The target was a DUF1877 family protein from Thiocystis violascens.

Target sequence: MSILCSLYRLTEQQSKNLLVFPEAVSDLLGYAPPPTKSSFLSRIFGKSRNDEPSPRRKLDPVVESETLELNQAWHILHYLLSGSDAEGEWPSAFIMSGGHKIGPDLGYGPARLLNTELSKEVADFLSAPSRQALNAAYVAQDIQAAKIYWQVASEPNERQRQIEELWSMVQDMRTYFDRTAQAGSSILVHIY

Starting minibinder sequence: MTEEEKLYLMGNVKNLMMVYTEGEDFKWLKRKAEEFMKALDEGRDEEAERLAREMRDYVAERL

In silico complex, binder last:
């Protein structure tokens, strides 16, 4: 069983809608709406000023061109960037912590919104890592001791290919966050 | 309300505060958020819920 992570770039209007109607997060992520026998937020926010039920806000899913999949590499990327196997310090820990919790726990915590300001902080951070630093941190004994969800290859050539793949993903994240900062957009982080 | 529900509601009130960064709408939300926190601190759960709903409706009408 694999835990995955994907990043979703949101327009200003999408992020505003999520801040006001957090239950719509499942729409943006492409999930069916969760069944609501008793929802704490629905009880409080599901009424109009006349105690009438409010319509559920529906949003379109984020398109693939605005999505960056970290997939199974999220935990090793987090470890190599932050130096931590769990939460860490902002901004290097952005994959696992920080931002603003949106909606319910979807299995591995709620989705988290990195607003424009926070996304710019991550963009600035991502300008600093080097290939050499990533390689130096990629130590099988340390990664295994930290119980990272990643299998370091035992063969040296395959291990180097892993490092090259991970570095390519760091550069993909760098580009993704730089373009987000330039657009004044925000990013939704979802571990699932 | 349970403690988990209070924290979740507080998080949603904080999220509403993020929609504006300045101006009269921000000032109004800030004053309401302070009233909300006072109601929670004083155990007035129904008042806190009503304040949170008022804040959500205020922002939703202006989207």
């Amino acid at each position: 069983m694999s835990i995955l992570c994907s990043l979703y770039r949101l327009t200003e209007q999408q992020s505003k809608n999520l801040l006001v109607f957090p239950e719509a997060v499942s729409d943006l992520l492409g999930y069916a709406p969760p069944p609501t026998k008793s929802s704490f937020l629905s009880r409080i926010f599901g009424k109009s000023r006349n105690d009438e039920p409010s319509p559920r806000r529906k949003l379109d899913p984020v398109v693939e061109s605005e999505t960056l999949e970290l997939n199974q590499a999220w935990h090793i990327l987090h470890y190599l960037l932050s130096g931590s196997d769990a939460e860490g310090e902002w901004p290097s820990a952005f994959i696992m912590s920080g931002g603003h919790k949106i909606g319910p726990d979807l299995g591995y915590g709620p989705a988290r919104l990195l607003n424009t300001e926070l996304s710019k902080e991550v963009a600035d951070f991502l300008s600093a890592p080097s290939r050499q630093a990533l390689n130096a941190a990629y130590v099988a004994q340390d990664i295994q001791a930290a119980k990272i969800y990643w299998q370091v290859a035992s063969e040296p050539n395959e291990r180097q290919r892993q490092i090259e793949e991970l570095w390519s993903m760091v550069q993909d994240m760098r580009t993704y966050f730089d373009r987000t900062a330039q657009a004044g957009s925000s990013i939704l982080v979802h571990i699932y | 309300m349970t403690e988990e529900e209070k924290l979740y509601l507080m998080g949603n009130v904080k999220n509403l505060m993020m929609v504006y960064t300045e101006g009269e709408d921000f000032k109004w939300l800030k004053r309401k958020a302070e009233e909300f926190m006072k109601a929670l601190d004083e155990g007035r759960d129904e008042e806190a819920e009503r304040l949170a709903r008022e804040m959500r409706d205020y922002v939703a009408e202006r989207l």

All structures and outcomes below were computed rather than measured, and real binding may differ.

The first mutant carried R56K, in the binder's third helix. The arginine had rested on target V20 and F45 and hydrogen-bonded to the F45 backbone. The mutant was predicted to bind on par with the starting design, which remained the current lead. Lysine lost the hydrogen bond but reached target F21 and formed a salt bridge with E23, plausibly an even trade.

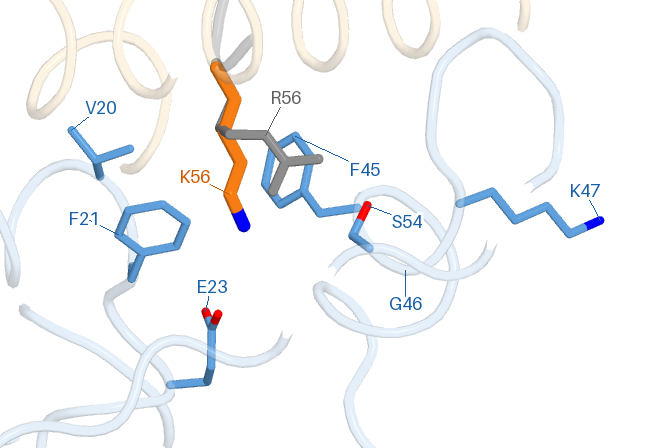
R56K beside target V20, F21, E23 and F45, with the old side chain gray, the new one orange and target residues blue. Each close-up shows one of several predicted models, with close polar atoms joined by dashes; the description keeps to bonds found in a majority of the models.

L63P replaced the binder's terminal leucine, which had lain against target K16 and V20. In the model, this mutant seemed to bind less strongly than the current lead. The backbone at binder positions 62 and 63 hydrogen-bonded to target K16, but this apparently did not repay the leucine's lost packing.

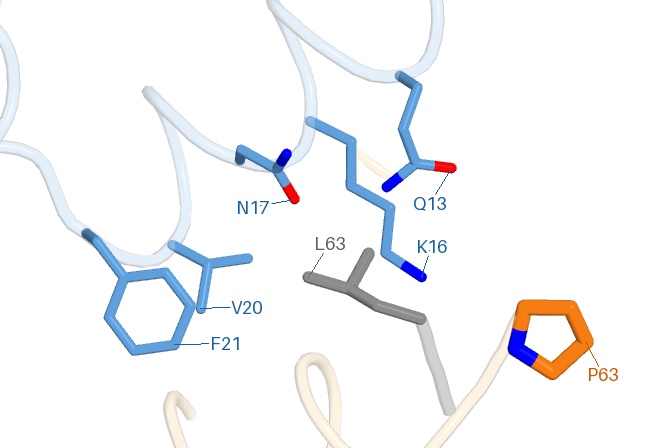
L63P near target K16 and V20.

L63W put a large aromatic ring in place of the same leucine. The swap was expected to leave a weaker binder. Tryptophan touched target K16 but not V20, and binder N12 lost contact with target L41. Hydrophobic bulk alone was apparently no substitute for the leucine's fit.

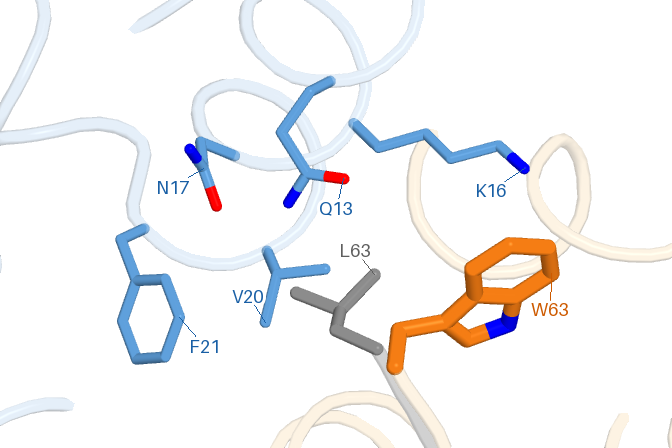
L63W near target K16 and V20.

Y8Q/V59E changed two helices. Y8, in the first, had packed against target F40, L41 and G103 and hydrogen-bonded to the G103 backbone, while V59, in the third, had touched target V20. Predicted binding was far weaker than for the current lead, and no reliable pose emerged. Both edits put polar groups at largely nonpolar contacts, so either could have been responsible.

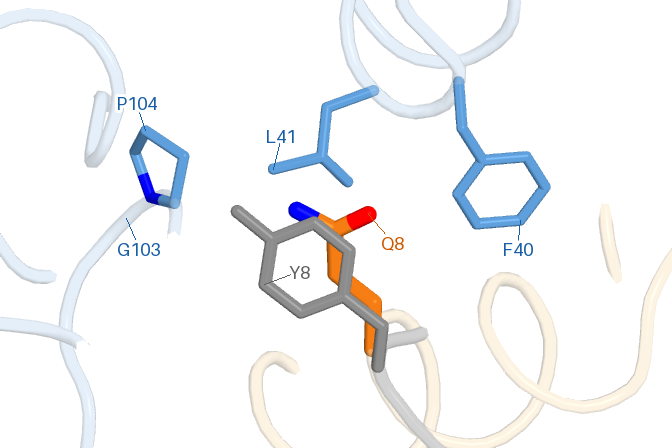
Y8Q laid onto the earlier pose, near target F40, L41 and G103.

L9P/M18P introduced prolines into the first helix, where L9 had contacted target F40 and I44, and M18 had contacted target L19, H100 and N115. The mutant appeared to bind far less strongly in the prediction, which could not place it with confidence. Proline lacks the amide hydrogen that a helix needs, so the pair may have distorted the helix as well as removing hydrophobic side chains.

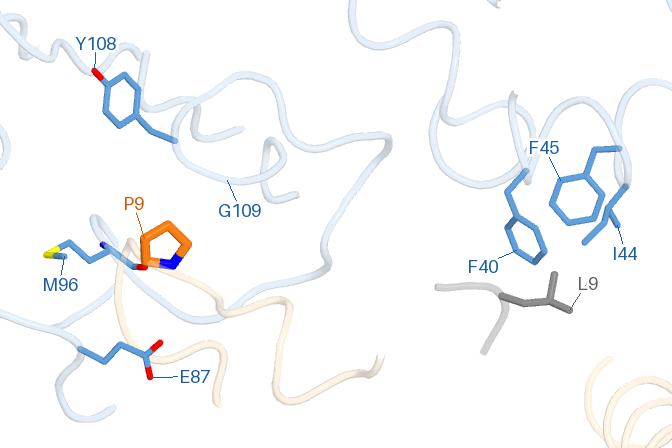
L9P laid onto the earlier pose, near target F40, I44 and F45.

L63Y returned to the terminal leucine over target K16 and V20. Swapping in tyrosine gave a weaker predicted binder. Like tryptophan, it met only K16. All three replacements had now lost target V20, suggesting that this contact was a large part of the leucine's value.

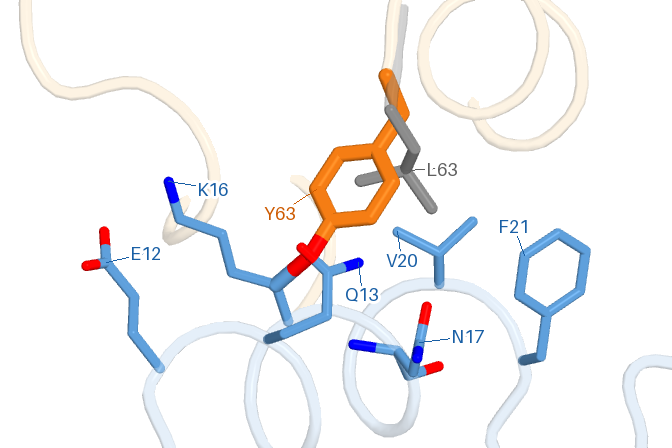
L63Y near target K16 and V20.

V59K changed only the valine that touched target V20. This mutant was expected to bind far more weakly than the current lead, and its pose was uncertain. A long, charged side chain probably could not be accommodated against that nonpolar residue, which might also have been the trouble with the earlier glutamate.

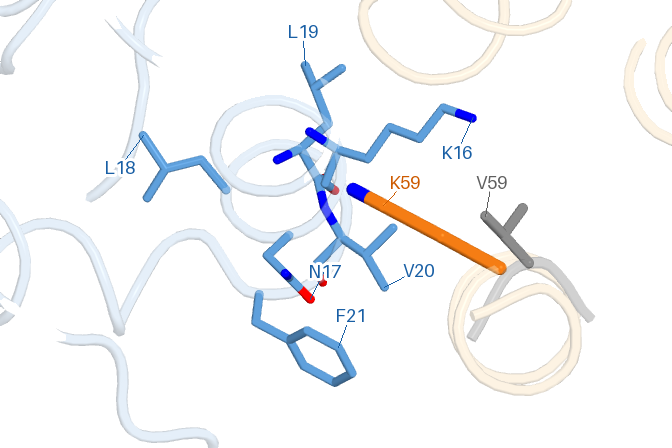
V59K laid onto the earlier pose, near target L19, V20 and F21.

M18D replaced the methionine lying against target L19, H100 and N115. The model suggested that it bound less strongly than the current lead. Aspartate hydrogen-bonded to H100, and binder N15 switched its hydrogen bond from the target K101 backbone to H100. The new polar contact probably could not make up for the lost hydrophobic cover over L19.

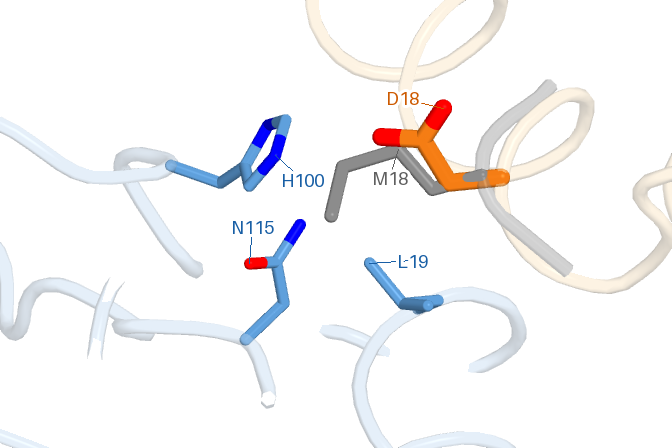
M18D near target L19, H100 and N115.

T21P/E49I altered a binder loop and the third helix. T21 had made no consistent target contact, whereas E49 had formed a salt bridge with target R43 and touched I44. The pair gave a stronger predicted binder and became the current lead. P21 also made no lasting contact, and I49 kept I44 without the salt bridge. Binder N15 switched from target K101 to H100, Y8 lost its hydrogen bond, and N12 left target L41. Isoleucine may have suited the nonpolar I44, or proline may have stiffened the loop, but neither edit was tested alone.

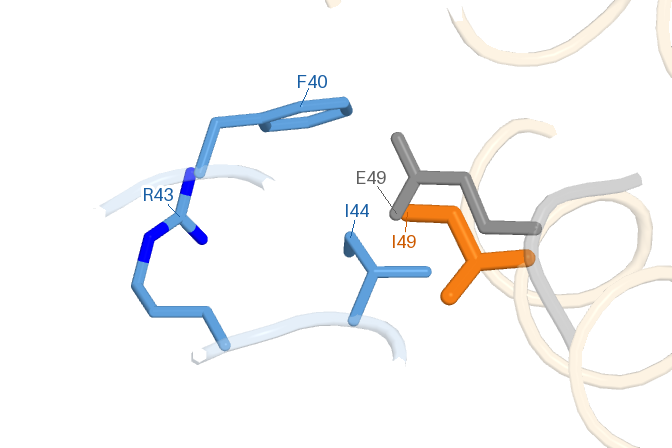
E49I near target F40, R43 and I44.

V59S/L63K altered the binder's C-terminal end, where V59 had touched target V20 and L63 now covered K16, N17 and V20. Computed binding was far weaker than for the current lead. The pose shifted, and although serine still met V20, lysine only grazed K16 and binder L16 came away from V20. Losing nonpolar cover or placing like charges together could have been responsible, and the edits could not be separated.

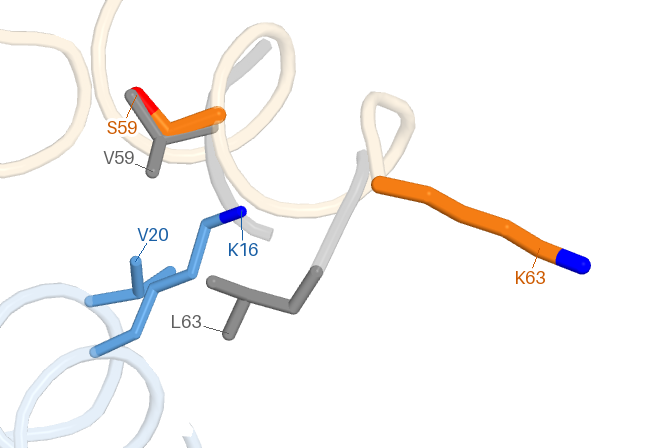
V59S/L63K near target K16 and V20, with the old binder laid onto the new pose.

V19L enlarged a first-helix residue that had contacted target K16 and L19. In the model it seemed to bind less strongly than the current lead. Leucine kept both partners, but binder M18 lost target L19, so the extra bulk may have disturbed the neighboring packing.

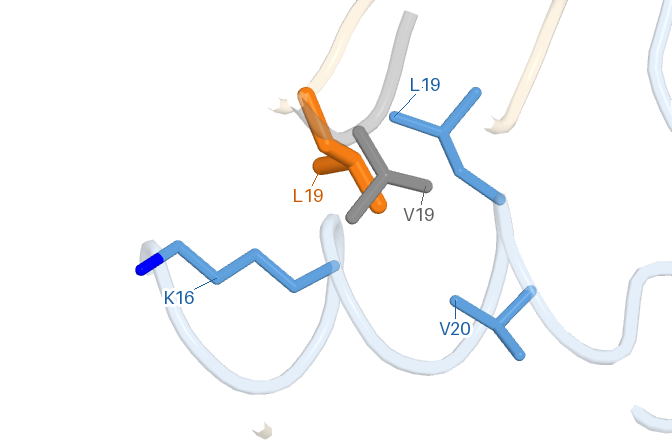
V19L near target K16, L19 and V20.

V59A trimmed the valine facing target V20. The swap was expected to leave a stronger binder, and it joined T21P/E49I in the current lead. Alanine only brushed V20, but binder V19 now reached that residue, binder Y20 met target K16, and R56 regained its hydrogen bond to the target F45 backbone. A small, helix-favoring side chain probably let its neighbors settle closer. Serine was also small, but it was polar and had been tested only with L63K.

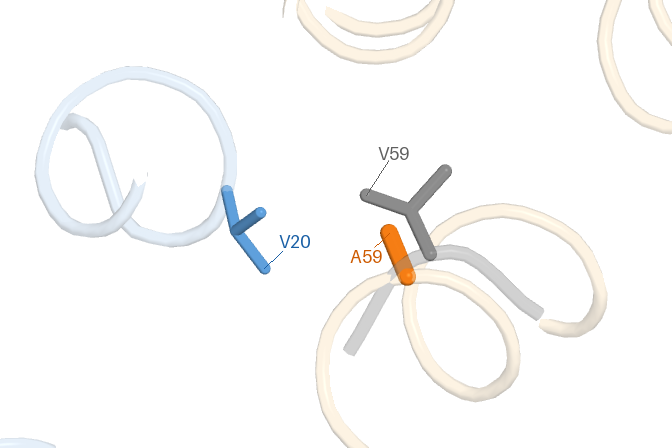
V59A beside target V20.

M18Y/L63S replaced the methionine on target L19 and H100 and the leucine now spanning target K16, N17, V20 and F21. The mutant was predicted to show far weaker binding than the current lead. Tyrosine kept only H100, serine just skimmed target Q13, and binder K14, N15 and Y20 also lost contacts. Reduced packing on target L19 and V20 was a likely cause, although neither edit's share was known.

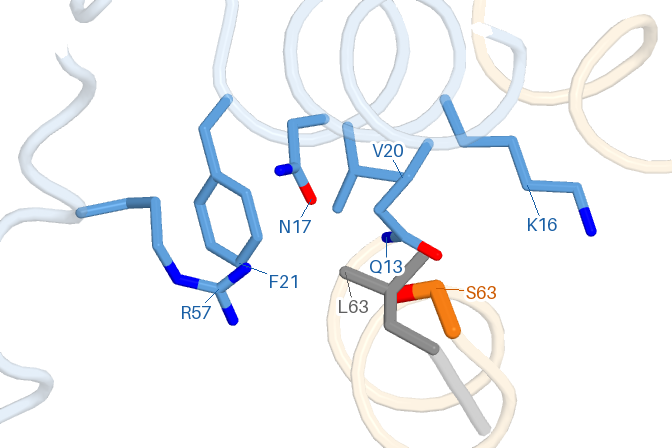
L63S near target Q13, K16, V20 and F21.

N15D changed a first-helix asparagine that had touched target L19 and hydrogen-bonded to H100. It appeared to bind far less strongly in the prediction, and no dependable pose was found. Aspartate has nearly the same shape, but it is charged and its side chain cannot donate a hydrogen bond. It could not have served the target K101 backbone carbonyl, the asparagine's likely partner in other models, and its charge may have been costly beside L19.

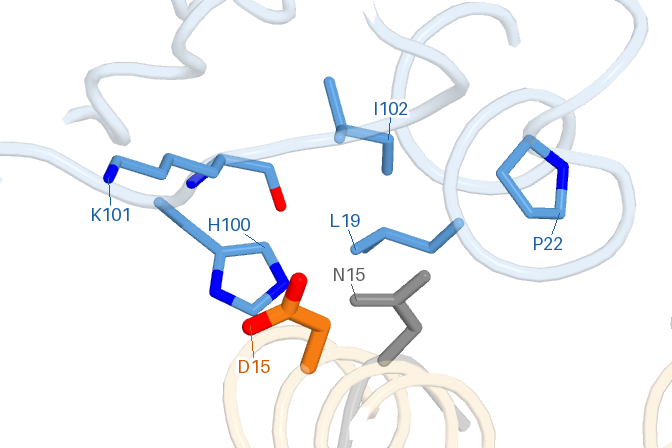
N15D laid onto the earlier pose, near target L19, H100 and K101.

D57A removed a third-helix aspartate that had made a salt bridge and a backbone hydrogen bond with target R49. Swapping in alanine left an about equally good predicted binder, so the edit was not kept. Alanine scarcely reached R49, while binder Y8 regained target G103 and N15 returned from H100 to K101. The salt bridge may have been worth little, or these shifts may have offset its loss.

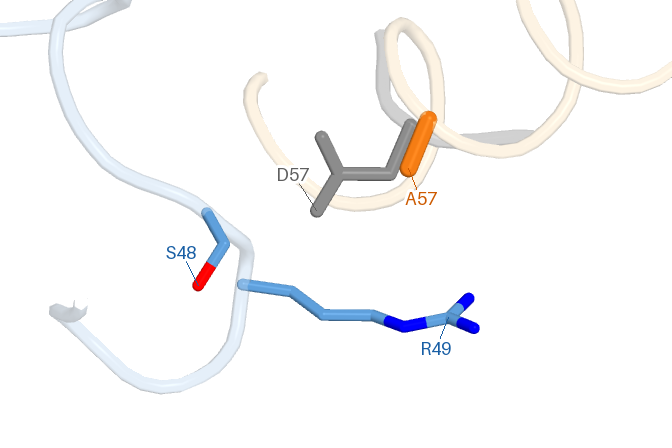
D57A near target S48 and R49.

A52Y enlarged a third-helix alanine that had touched target F45. The mutant was predicted to bind more strongly than the current lead and replaced it. Tyrosine covered both I44 and F45, and binder Y8 gained those residues and G103, while L9 and N12 gave up F45. The ring probably filled spare room on this hydrophobic patch.

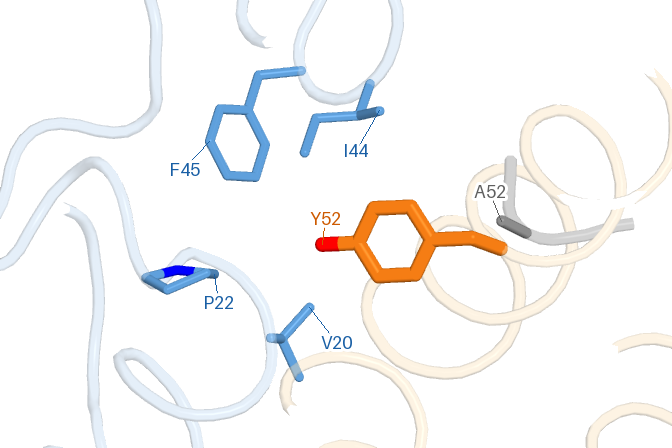
A52Y near target I44 and F45.

The best design carried T21P/E49I/A52Y/V59A. It had a confidently modelled interface and was predicted to bind far more strongly than the starting design.

Final sequence: MTEEEKLYLMGNVKNLMMVYPEGEDFKWLKRKAEEFMKALDEGRDEEAIRLYREMRDYAAERL

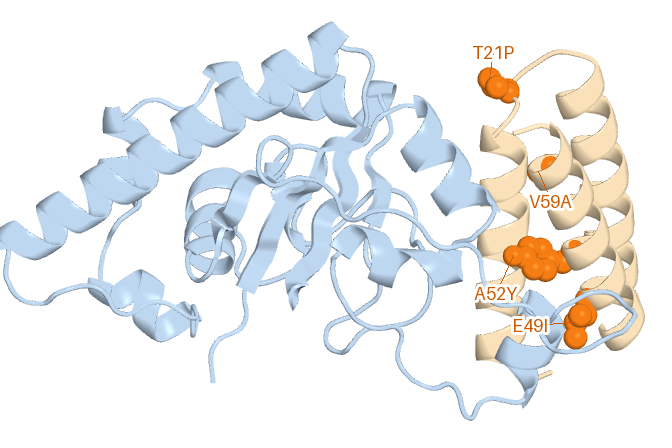
The final complex, with the target pale blue, the binder pale orange and the changed side chains as orange spheres.

The predictions favored a binder that covered two hydrophobic patches on this target. At target F40, L41, I44 and F45, they favored an aromatic ring at binder position 52, alongside Y8, L9 and I49, although those three were never varied alone. Around target L19, V20 and F21, fit seemed to matter more than bulk, with methionine preferred at binder position 18, valine at 19, alanine at 59 and leucine at 63. Position 15 favored a neutral amide able to hydrogen-bond near target H100 and K101. Salt bridges looked more negotiable, since position 56 accepted arginine or lysine and position 57 tolerated alanine. The predictions argued against the charged side chains tried at 15, 18 and 59, extra bulk at 19, aromatics or proline at 63, and paired prolines in the first helix.